# Reading an antibody interface with a peptidyl-prolyl cis-trans isomerase

A glycine sits in one strand of this peptidyl-prolyl cis-trans isomerase. It has no side chain to offer, and the starting antibody Fv meets it backbone to backbone.

Target sequence: MSQVKANDTVKVHYTGKLKANGQVFDTSAEREPLEAQLGQGALIPGFEKGLVDMKVNEKKTIEIPKEEAYGEVMKELFHKVPKDQLPGEIKPEVGMGLMAQNPDGTERQLRVAQVEDDHIIVDANHPLAGQDLVFELEVVGIN

Starting design: VH: QITLKESGPTLVKPTQTLTLTCTVSGFSLSSSIIHWIRQPPGKALEWLGVIRFDDYVLYNAAFMSRLTITKDNSKNQVVLTMNNMDPVDTATYYCARSFELAPYFDYWGQGTLVTVSS VL: DIQMTQSPSSLSASVGDRVTITCKASQDIRRYLAWYQQKPGKAPKLLIYDASFRYTGVPDRFSGSGYGTDFTFTISSLQPEDIATYFCQQYYSSSYTFGQGTKLEIK

Predicted starting complex, target first:
């Protein structure tokens, strides 16, 4: 019976949940299985690790600590932005996404974390940073 | 059967607000990601914005002062509101879905042409 | 924004011909590129994702390749039903951008 190995291409059905509250953040239940080659850095480390040694038709629930997912919330990625530096027609609200450019011209997604009278605090962490995750997995094909 | 369908007015006057509704069927909004994308006649597609499973929204910087995207999971609806329409906003408007681990657009609505003219 | 530049903007080819369309990104997007087919009056249809993977149900004559900034989409043997506009899209950044499209006609 074949098992998933490093560098295999795997077809997998999954449901991903936030461990803290059980909210589903992604699922393949209503679409085709995810097809991905392992060992390419395409998936979070905990997800790839959880697939290794699974057999076709095997179902498995795994917990992925944040260190093997999207990492910790990094406090240095919170920034104070004066409101007079925002485009004048924008009314910031907590949870609103903003886009900024890094010095090298690449994009960075920001989220409004706090709104004060004369400034906002923006969060440049990944949206799932600081989250432990739970994945329900089913391998449906190997290679 | 997975479907997305855009509905709303097909003619809008300059300065008016456009409201479009994307009605989905065959999948849950509570675990999927819905985008709004438009295509001006004869031009490239333009991504407008997205709403995620947790109601997080992100807008294209060029449009964000004029856009609001909301959803109602119980009605299977995502709503786009775009203020201060101008003739250059004439386009076919699409909604499309993606997922966190599959961020490309696997299903699109049929699109609705919105014309902005006096 | 990451600019996506497609070549050519249009082309005519005969049934059975090999067709190649290119897409160039203004910066490294790794493999995060999709190809879509759009027939007149219809919604776009996903053909290729992650630069080279065919979406389910897509015929074998469609293929993609590339990494970084230079990407290629190929139809190995053109069929009459392949008349459409084809465009690329990057999803490396959250500000998704699209190529301007390549209109393909049968001569």
């Amino acid at each position: 019976m074949s098992q998933v190995k490093a560098n295999d291409t795997v077809k997998v059905h999954y449901t991903g949940k936030l461990k803290a509250n059980g909210q589903v953040f992604d699922t393949s239940a209503e679409r085709e299985p995810l097809e991905a080659q392992l060992g390419q850095g395409a998936l979070i480390p905990g997800f790839e690790k959880g697939l290794v040694d699974m057999k076709v038709n095997e179902k498995k629930t795994i917990e992925i600590p944040k260190e093997e997912a999207y990492g910790e919330v990094m406090k240095e990625l919170f920034h104070k932005v004066p409101k007079d530096q925002l485009p004048g027609e924008i009314k910031p609200e907590v949870g609103m996404g903003l886009m900024a450019q890094n010095p090298d011209g690449t994009e960075r997604q920001l989220r409004v974390a706090q709104v004060e009278d004369d400034h906002i605090i923006v969060d440049a962490n990944h949206p799932l940073a600081g989250q432990d995750l739970v994945f329900e997995l089913e391998v449906v094909g190997i290679n | 059967q997975i479907t997305l369908k855009e509905s709303g007015p097909t003619l809008v006057k300059p300065t008016q607000t456009l409201t479009l509704t994307c009605t989905v069927s065959g999948f849950s909004l509570s675990s999927s990601i819905i985008h709004w994308i438009r295509q001006p006649p004869g031009k490239a597609l333009e991504w407008l914005g997205v709403i995620r499973f947790d109601d997080y929204v992100l807008y294209n910087a060029a449009f964000m002062s004029r856009l609001t995207i909301t959803k109602d999971n119980s009605k299977n609806q995502v709503v786009l509101t775009m203020n201060n329409m101008d003739p250059v906003d004439t386009a076919t408007y699409y909604c499309a879905r993606s997922f966190e681990l599959a961020p490309y657009f696997d299903y699109w609505g049929q699109g609705t042409l919105v014309t902005v003219s006096s | 924004d990451i600019q996506m530049t497609q070549s050519p903007s249009s082309l005519s080819a005969s049934v059975g011909d090999r067709v190649t369309i290119t897409c160039k990104a203004s910066q490294d997007i790794r493999r995060y590129l999709a190809w879509y087919q759009q027939k007149p009056g219809k919604a776009p249809k996903l053909l290729i994702y992650d630069a080279s993977f065919r979406y389910t149900g897509v015929p074998d004559r469609f293929s993609g390749s590339g990494y970084g900034t230079d990407f290629t989409f190929t139809i190995s043997s053109l069929q009459p039903e392949d008349i459409a506009t084809y465009f690329c899209q990057q999803y490396y950044s959250s500000s998704y951008t699209f190529g301007q499209g390549t209109k393909l006609e049968i001569k």

Every structure and effect here comes from computational prediction, and none is confirmed by experiment. Numbering is sequential along each chain rather than by an antibody scheme.

That glycine is target G97, approached by the heavy chain's second binding loop, CDR-H2. CDR-H1 lies against target V24 and E30, CDR-H3 reaches target Y14, D26 and R31, and the light chain meets target E32, E35 and E107. Each step tests a mutation against the current lead, initially the starting design.

## Step 1: heavy-chain F99→S

Heavy-chain F99→S, in CDR-H3, is predicted to be neutral. The phenylalanine rests against target R31, whereas serine hydrogen-bonds to target R31 and Y14, and several other contacts shift. Polar bonding seems to compensate for the missing ring without surpassing it. The current lead keeps phenylalanine.

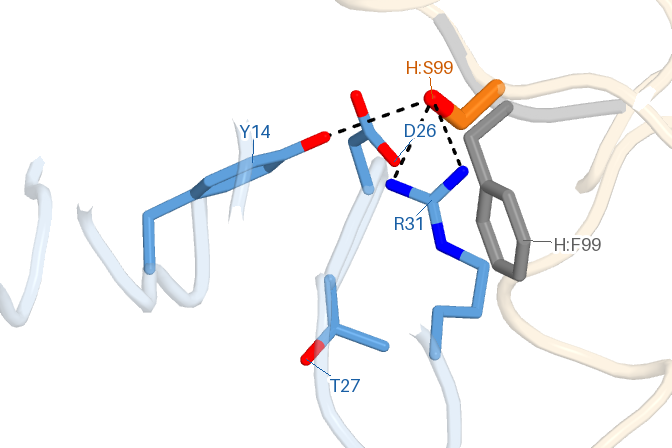
Heavy-chain F99→S, with the old side chain in gray, the new one in orange, and target Y14, D26, T27 and R31 in blue. The close-ups each come from a single predicted structure, whose polar contacts are dashed; the text counts only contacts that most of the models share.

## Step 2: heavy-chain V57→L

With heavy-chain V57→L, in CDR-H2, the modelled interface deteriorates. Valine's backbone hydrogen-bonds to that of target G97. The leucine variant cannot be placed reliably on the target, so its contacts offer no explanation. Valine stays.

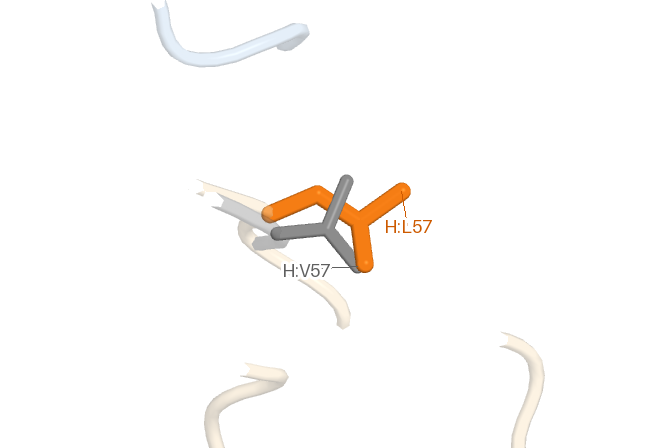
Heavy-chain V57→L, with no target residue near enough to be drawn.

## Step 3: heavy-chain V57→Y

Heavy-chain V57→Y leaves predicted binding about the same. Tyrosine preserves the backbone pairing with target G97 and extends it to G95. It also lies against target E93, G95 and M96 and hydrogen-bonds to E93, while light-chain S94 loses touch with target M99. Added contacts need not mean a better interface, and the current lead stands.

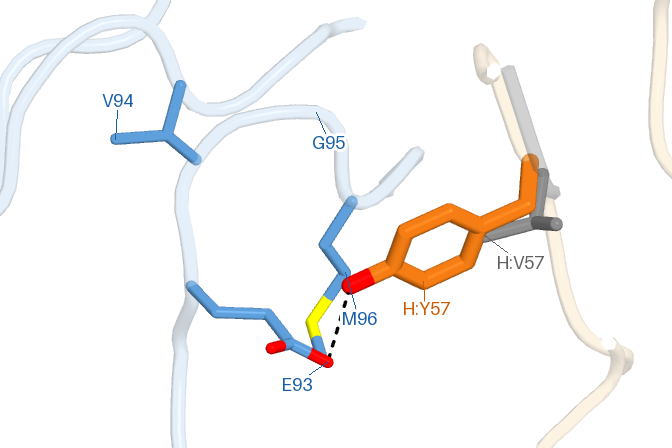
Heavy-chain V57→Y beside target E93, V94, G95 and M96.

## Step 4: light-chain F53→R

Light-chain F53→R, in CDR-L2, is predicted to be beneficial. Phenylalanine simply leans on target E35; arginine keeps that contact and adds a salt bridge. A positive side chain plausibly suits this acidic neighbour better, even though heavy-chain L101 loses contact with target F47. The mutation is carried forward.

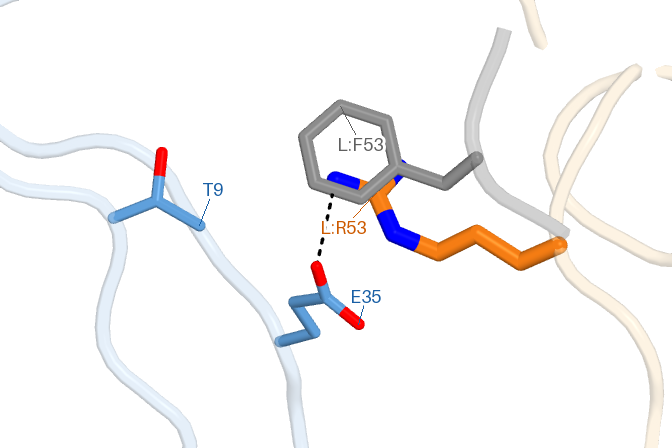
Light-chain F53→R with target T9 and E35.

## Step 5: heavy-chain L58→D

The heavy-chain L58→D variant is expected to be a far weaker binder. This CDR-H2 leucine covers target G97, L98, M99 and Q109, and aspartate yields no dependable model of the complex. A carboxylate is probably costly to bury against such a largely nonpolar patch. Leucine is retained.

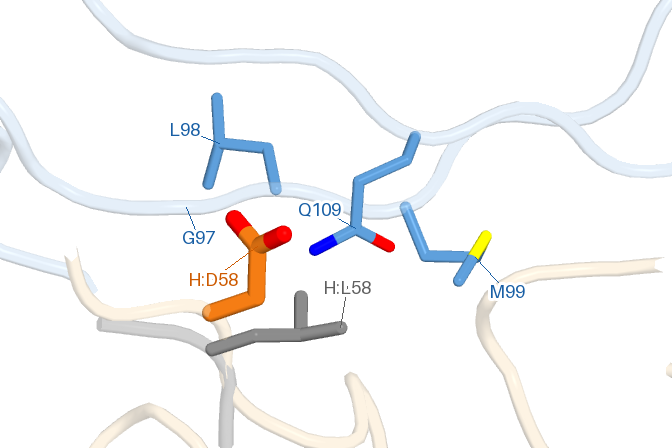
Heavy-chain L58→D with target G97, L98, M99 and Q109.

## Step 6: heavy-chain Y56→W

With heavy-chain Y56→W, in CDR-H2, the modelled interface improves. Tyrosine touches target G97 and R111 and hydrogen-bonds to Q109. Tryptophan gives up that bond but spreads across target G95, G97, Q109 and R111, while heavy-chain M64 gains contact with target M96. Glycines leave the strand backbone accessible, which may favor a broad, flat ring. Tryptophan joins the current lead.

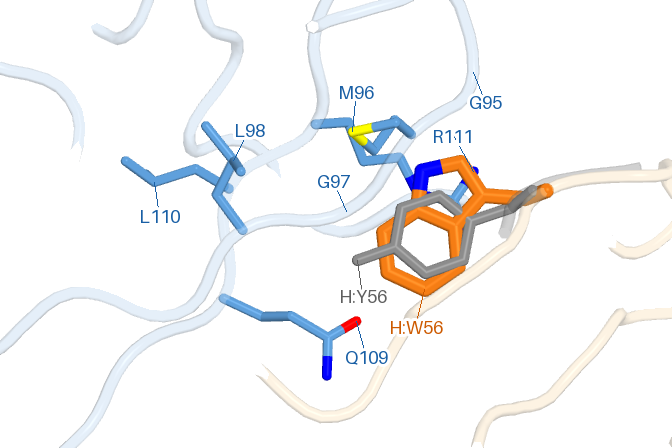
Heavy-chain Y56→W with target G95 to L98 and Q109 to R111.

## Step 7: heavy-chain F99→D

Heavy-chain F99→D is predicted to be strongly deleterious. Phenylalanine's partner, target R31, might seem to invite an acid, yet no trustworthy binding arrangement emerges. Since serine is tolerated, charge is a likelier cause than loss of the ring: target D26 and heavy-chain E100 are nearby and could repel aspartate. The mutation is dropped.

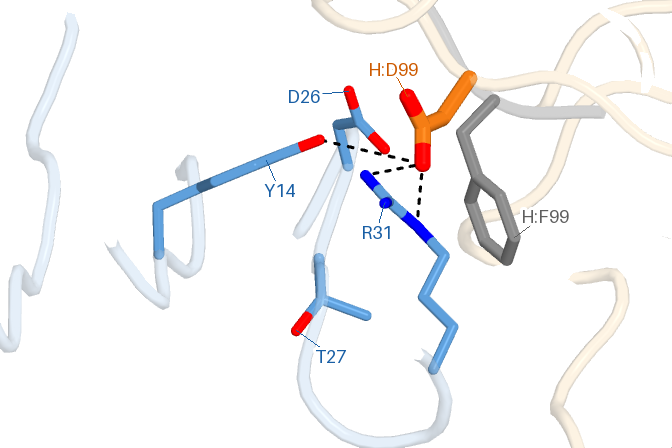
Heavy-chain F99→D among target Y14, D26, T27 and R31.

## Step 8: heavy-chain R97→Y

The design carrying heavy-chain R97→Y is predicted to bind much worse. This CDR-H3 arginine hydrogen-bonds to the backbone of target E30, and the tyrosine variant's placement is uncertain. A rigid, neutral ring may lack both the reach and the charge that suit this acidic loop. Arginine remains.

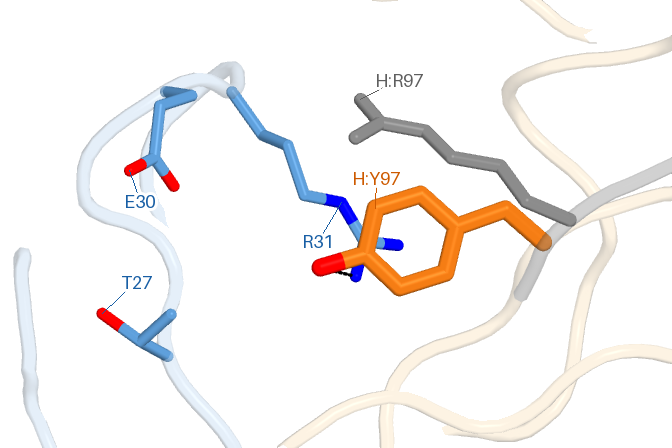
Heavy-chain R97→Y near target T27, E30 and R31.

## Step 9: heavy-chain V57→L

Heavy-chain V57→L returns on the updated lead, and the modelled interface deteriorates sharply. Valine now pairs with the backbones of target G95 and G97, while leucine again gives no reliable complex. Valine branches at its β-carbon and favors extended strands, so it may support that pairing better than leucine does. The current lead is unchanged.

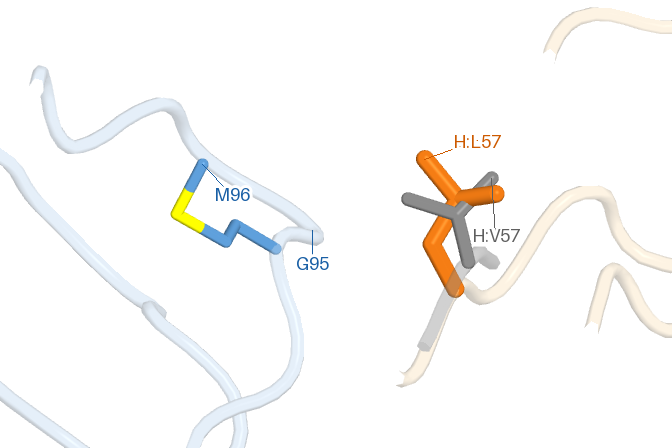
Heavy-chain V57→L beside target G95 and M96.

## Step 10: heavy-chain S31→P

Heavy-chain S31→P, in CDR-H1, is expected to make a stronger binder. Serine touches target V24, and proline reaches both V24 and T27. Its ring adds nonpolar surface and may steady the loop. The gain comes despite light-chain D1 approaching the similarly charged target E107. Proline is adopted.

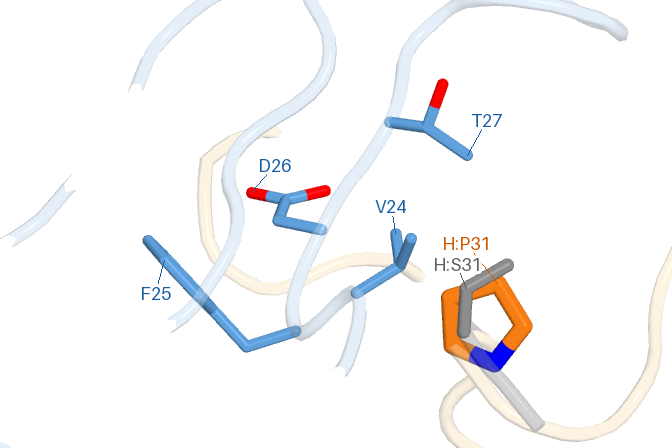
Heavy-chain S31→P alongside target V24, F25, D26 and T27.

## Step 11: heavy-chain V57→A

Heavy-chain V57→A is predicted to be deleterious. Alanine keeps the backbone bond to target G97 but loses the one to G95. Heavy-chain W56 trades its packing against target G95 for a hydrogen bond, and new contacts with target P127 and L128 do not make up the difference. Strand preference could explain the whole series, since valine and tyrosine favor strands more than leucine and alanine do. Valine is kept.

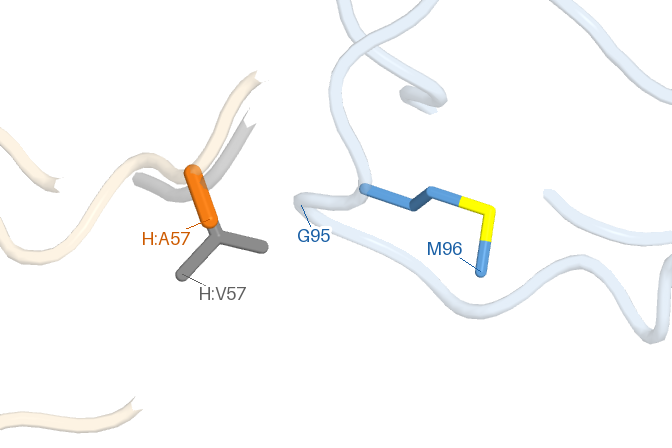
Heavy-chain V57→A with target G95 and M96.

## Step 12: heavy-chain D54→E

With heavy-chain D54→E, in CDR-H2, the antibody is predicted to bind far worse. Aspartate forms a salt bridge with target R111; with glutamate, the complex cannot be modelled with confidence. The charge is identical, which suggests that the extra methylene upsets the geometry of the bridge or the loop. Aspartate stays.

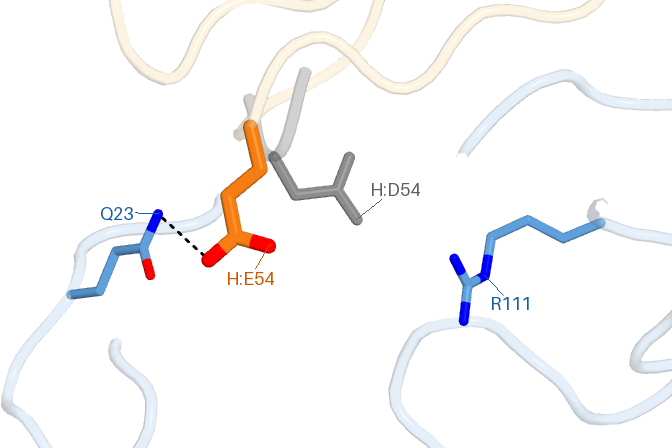
Heavy-chain D54→E near target Q23 and R111.

## Step 13: heavy-chain F53→W

The modelled interface improves with heavy-chain F53→W, in CDR-H2. Tryptophan retains phenylalanine's contacts with target Q23 and F25 and also reaches L128. The larger ring probably fills this partly hydrophobic patch more completely, outweighing a lost backbone hydrogen bond from heavy-chain E100 to target D26. This variant becomes the current lead.

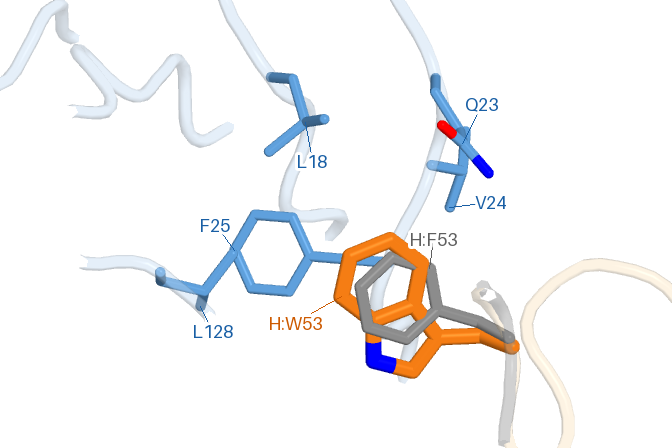
Heavy-chain F53→W with target L18, Q23, V24, F25 and L128.

## Step 14: light-chain R53→Y

Light-chain R53→Y is expected to give a weaker binder. In the current lead, arginine lies along target E35 and hydrogen-bonds to its backbone. Tyrosine keeps only the packing, and light-chain Y49 loses its bond to target E32, although heavy-chain E100 regains its bond to target D26. Both aromatics tried here trail arginine, suggesting a preference for a flexible, positive donor. Arginine is retained.

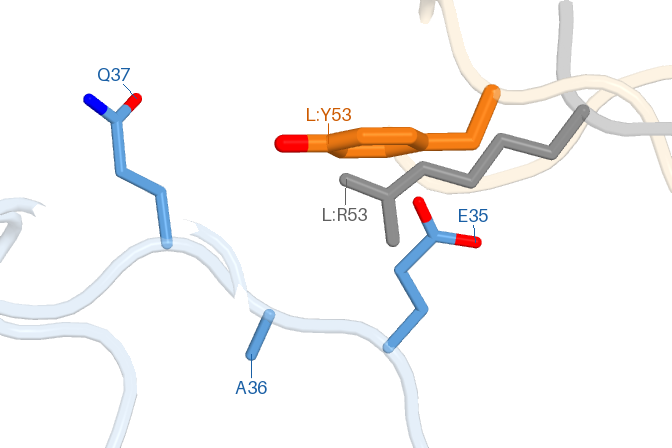
Light-chain R53→Y beside target E35, A36 and Q37.

## Step 15: heavy-chain W53→M

Heavy-chain W53→M is predicted to be highly deleterious. Tryptophan spans target Q23, F25 and L128, whereas methionine leaves the binding mode unresolved. Hydrophobicity alone appears insufficient, since a flexible chain lacks the flat face that phenylalanine and tryptophan provide. The current lead keeps tryptophan.

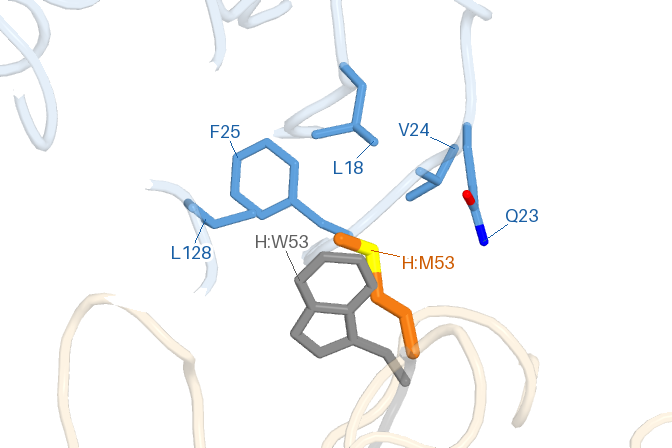
Heavy-chain W53→M with target L18, Q23, V24, F25 and L128.

## The final design: heavy-chain S31→P/F53→W/Y56→W and light-chain F53→R

The best design overall combines these four mutations. It is predicted to bind far better than the start, and its interface is modelled with confidence.

Final sequence: VH: QITLKESGPTLVKPTQTLTLTCTVSGFSLSPSIIHWIRQPPGKALEWLGVIRWDDWVLYNAAFMSRLTITKDNSKNQVVLTMNNMDPVDTATYYCARSFELAPYFDYWGQGTLVTVSS VL: DIQMTQSPSSLSASVGDRVTITCKASQDIRRYLAWYQQKPGKAPKLLIYDASRRYTGVPDRFSGSGYGTDFTFTISSLQPEDIATYFCQQYYSSSYTFGQGTKLEIK

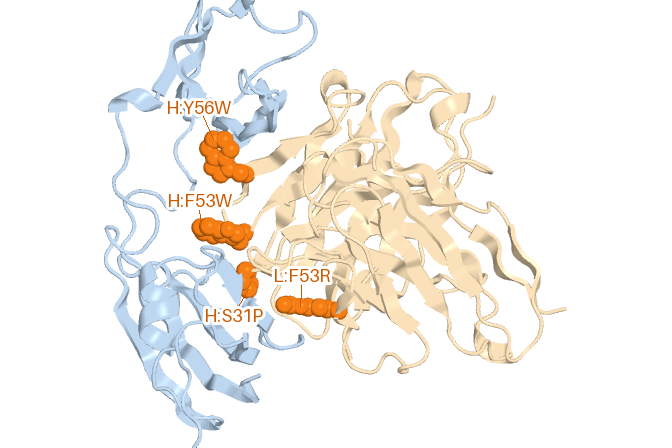
The whole final complex, with the target in pale blue, the binder in pale orange and the side chains that differ from the start as orange spheres.

## What this target wants from a binder

The predictions favor a closely fitted CDR-H2. Broad aromatic rings suit heavy-chain position 53, against target F25 and L128, and position 56, against target G95 and R111. Heavy-chain position 54 favors the short acid aspartate opposite target R111. A strand-forming valine or tyrosine suits heavy-chain position 57, which pairs with the backbone around target G97, and nonpolar leucine at position 58 covers target L98 and M99.

Elsewhere, the models favor proline at heavy-chain position 31 against target V24 and T27, and arginine at heavy-chain position 97 and light-chain position 53, facing target E30 and E35 respectively. Heavy-chain position 99 accepts either phenylalanine or serine.

In the heavy chain, the predictions argue against aspartate at 58 or 99, glutamate at 54, methionine at 53, and leucine or alanine at 57. They also disfavor tyrosine in place of either of those arginines. Even a swap that preserves charge or hydrophobicity can carry a large predicted cost, so shape deserves as much attention as chemical class.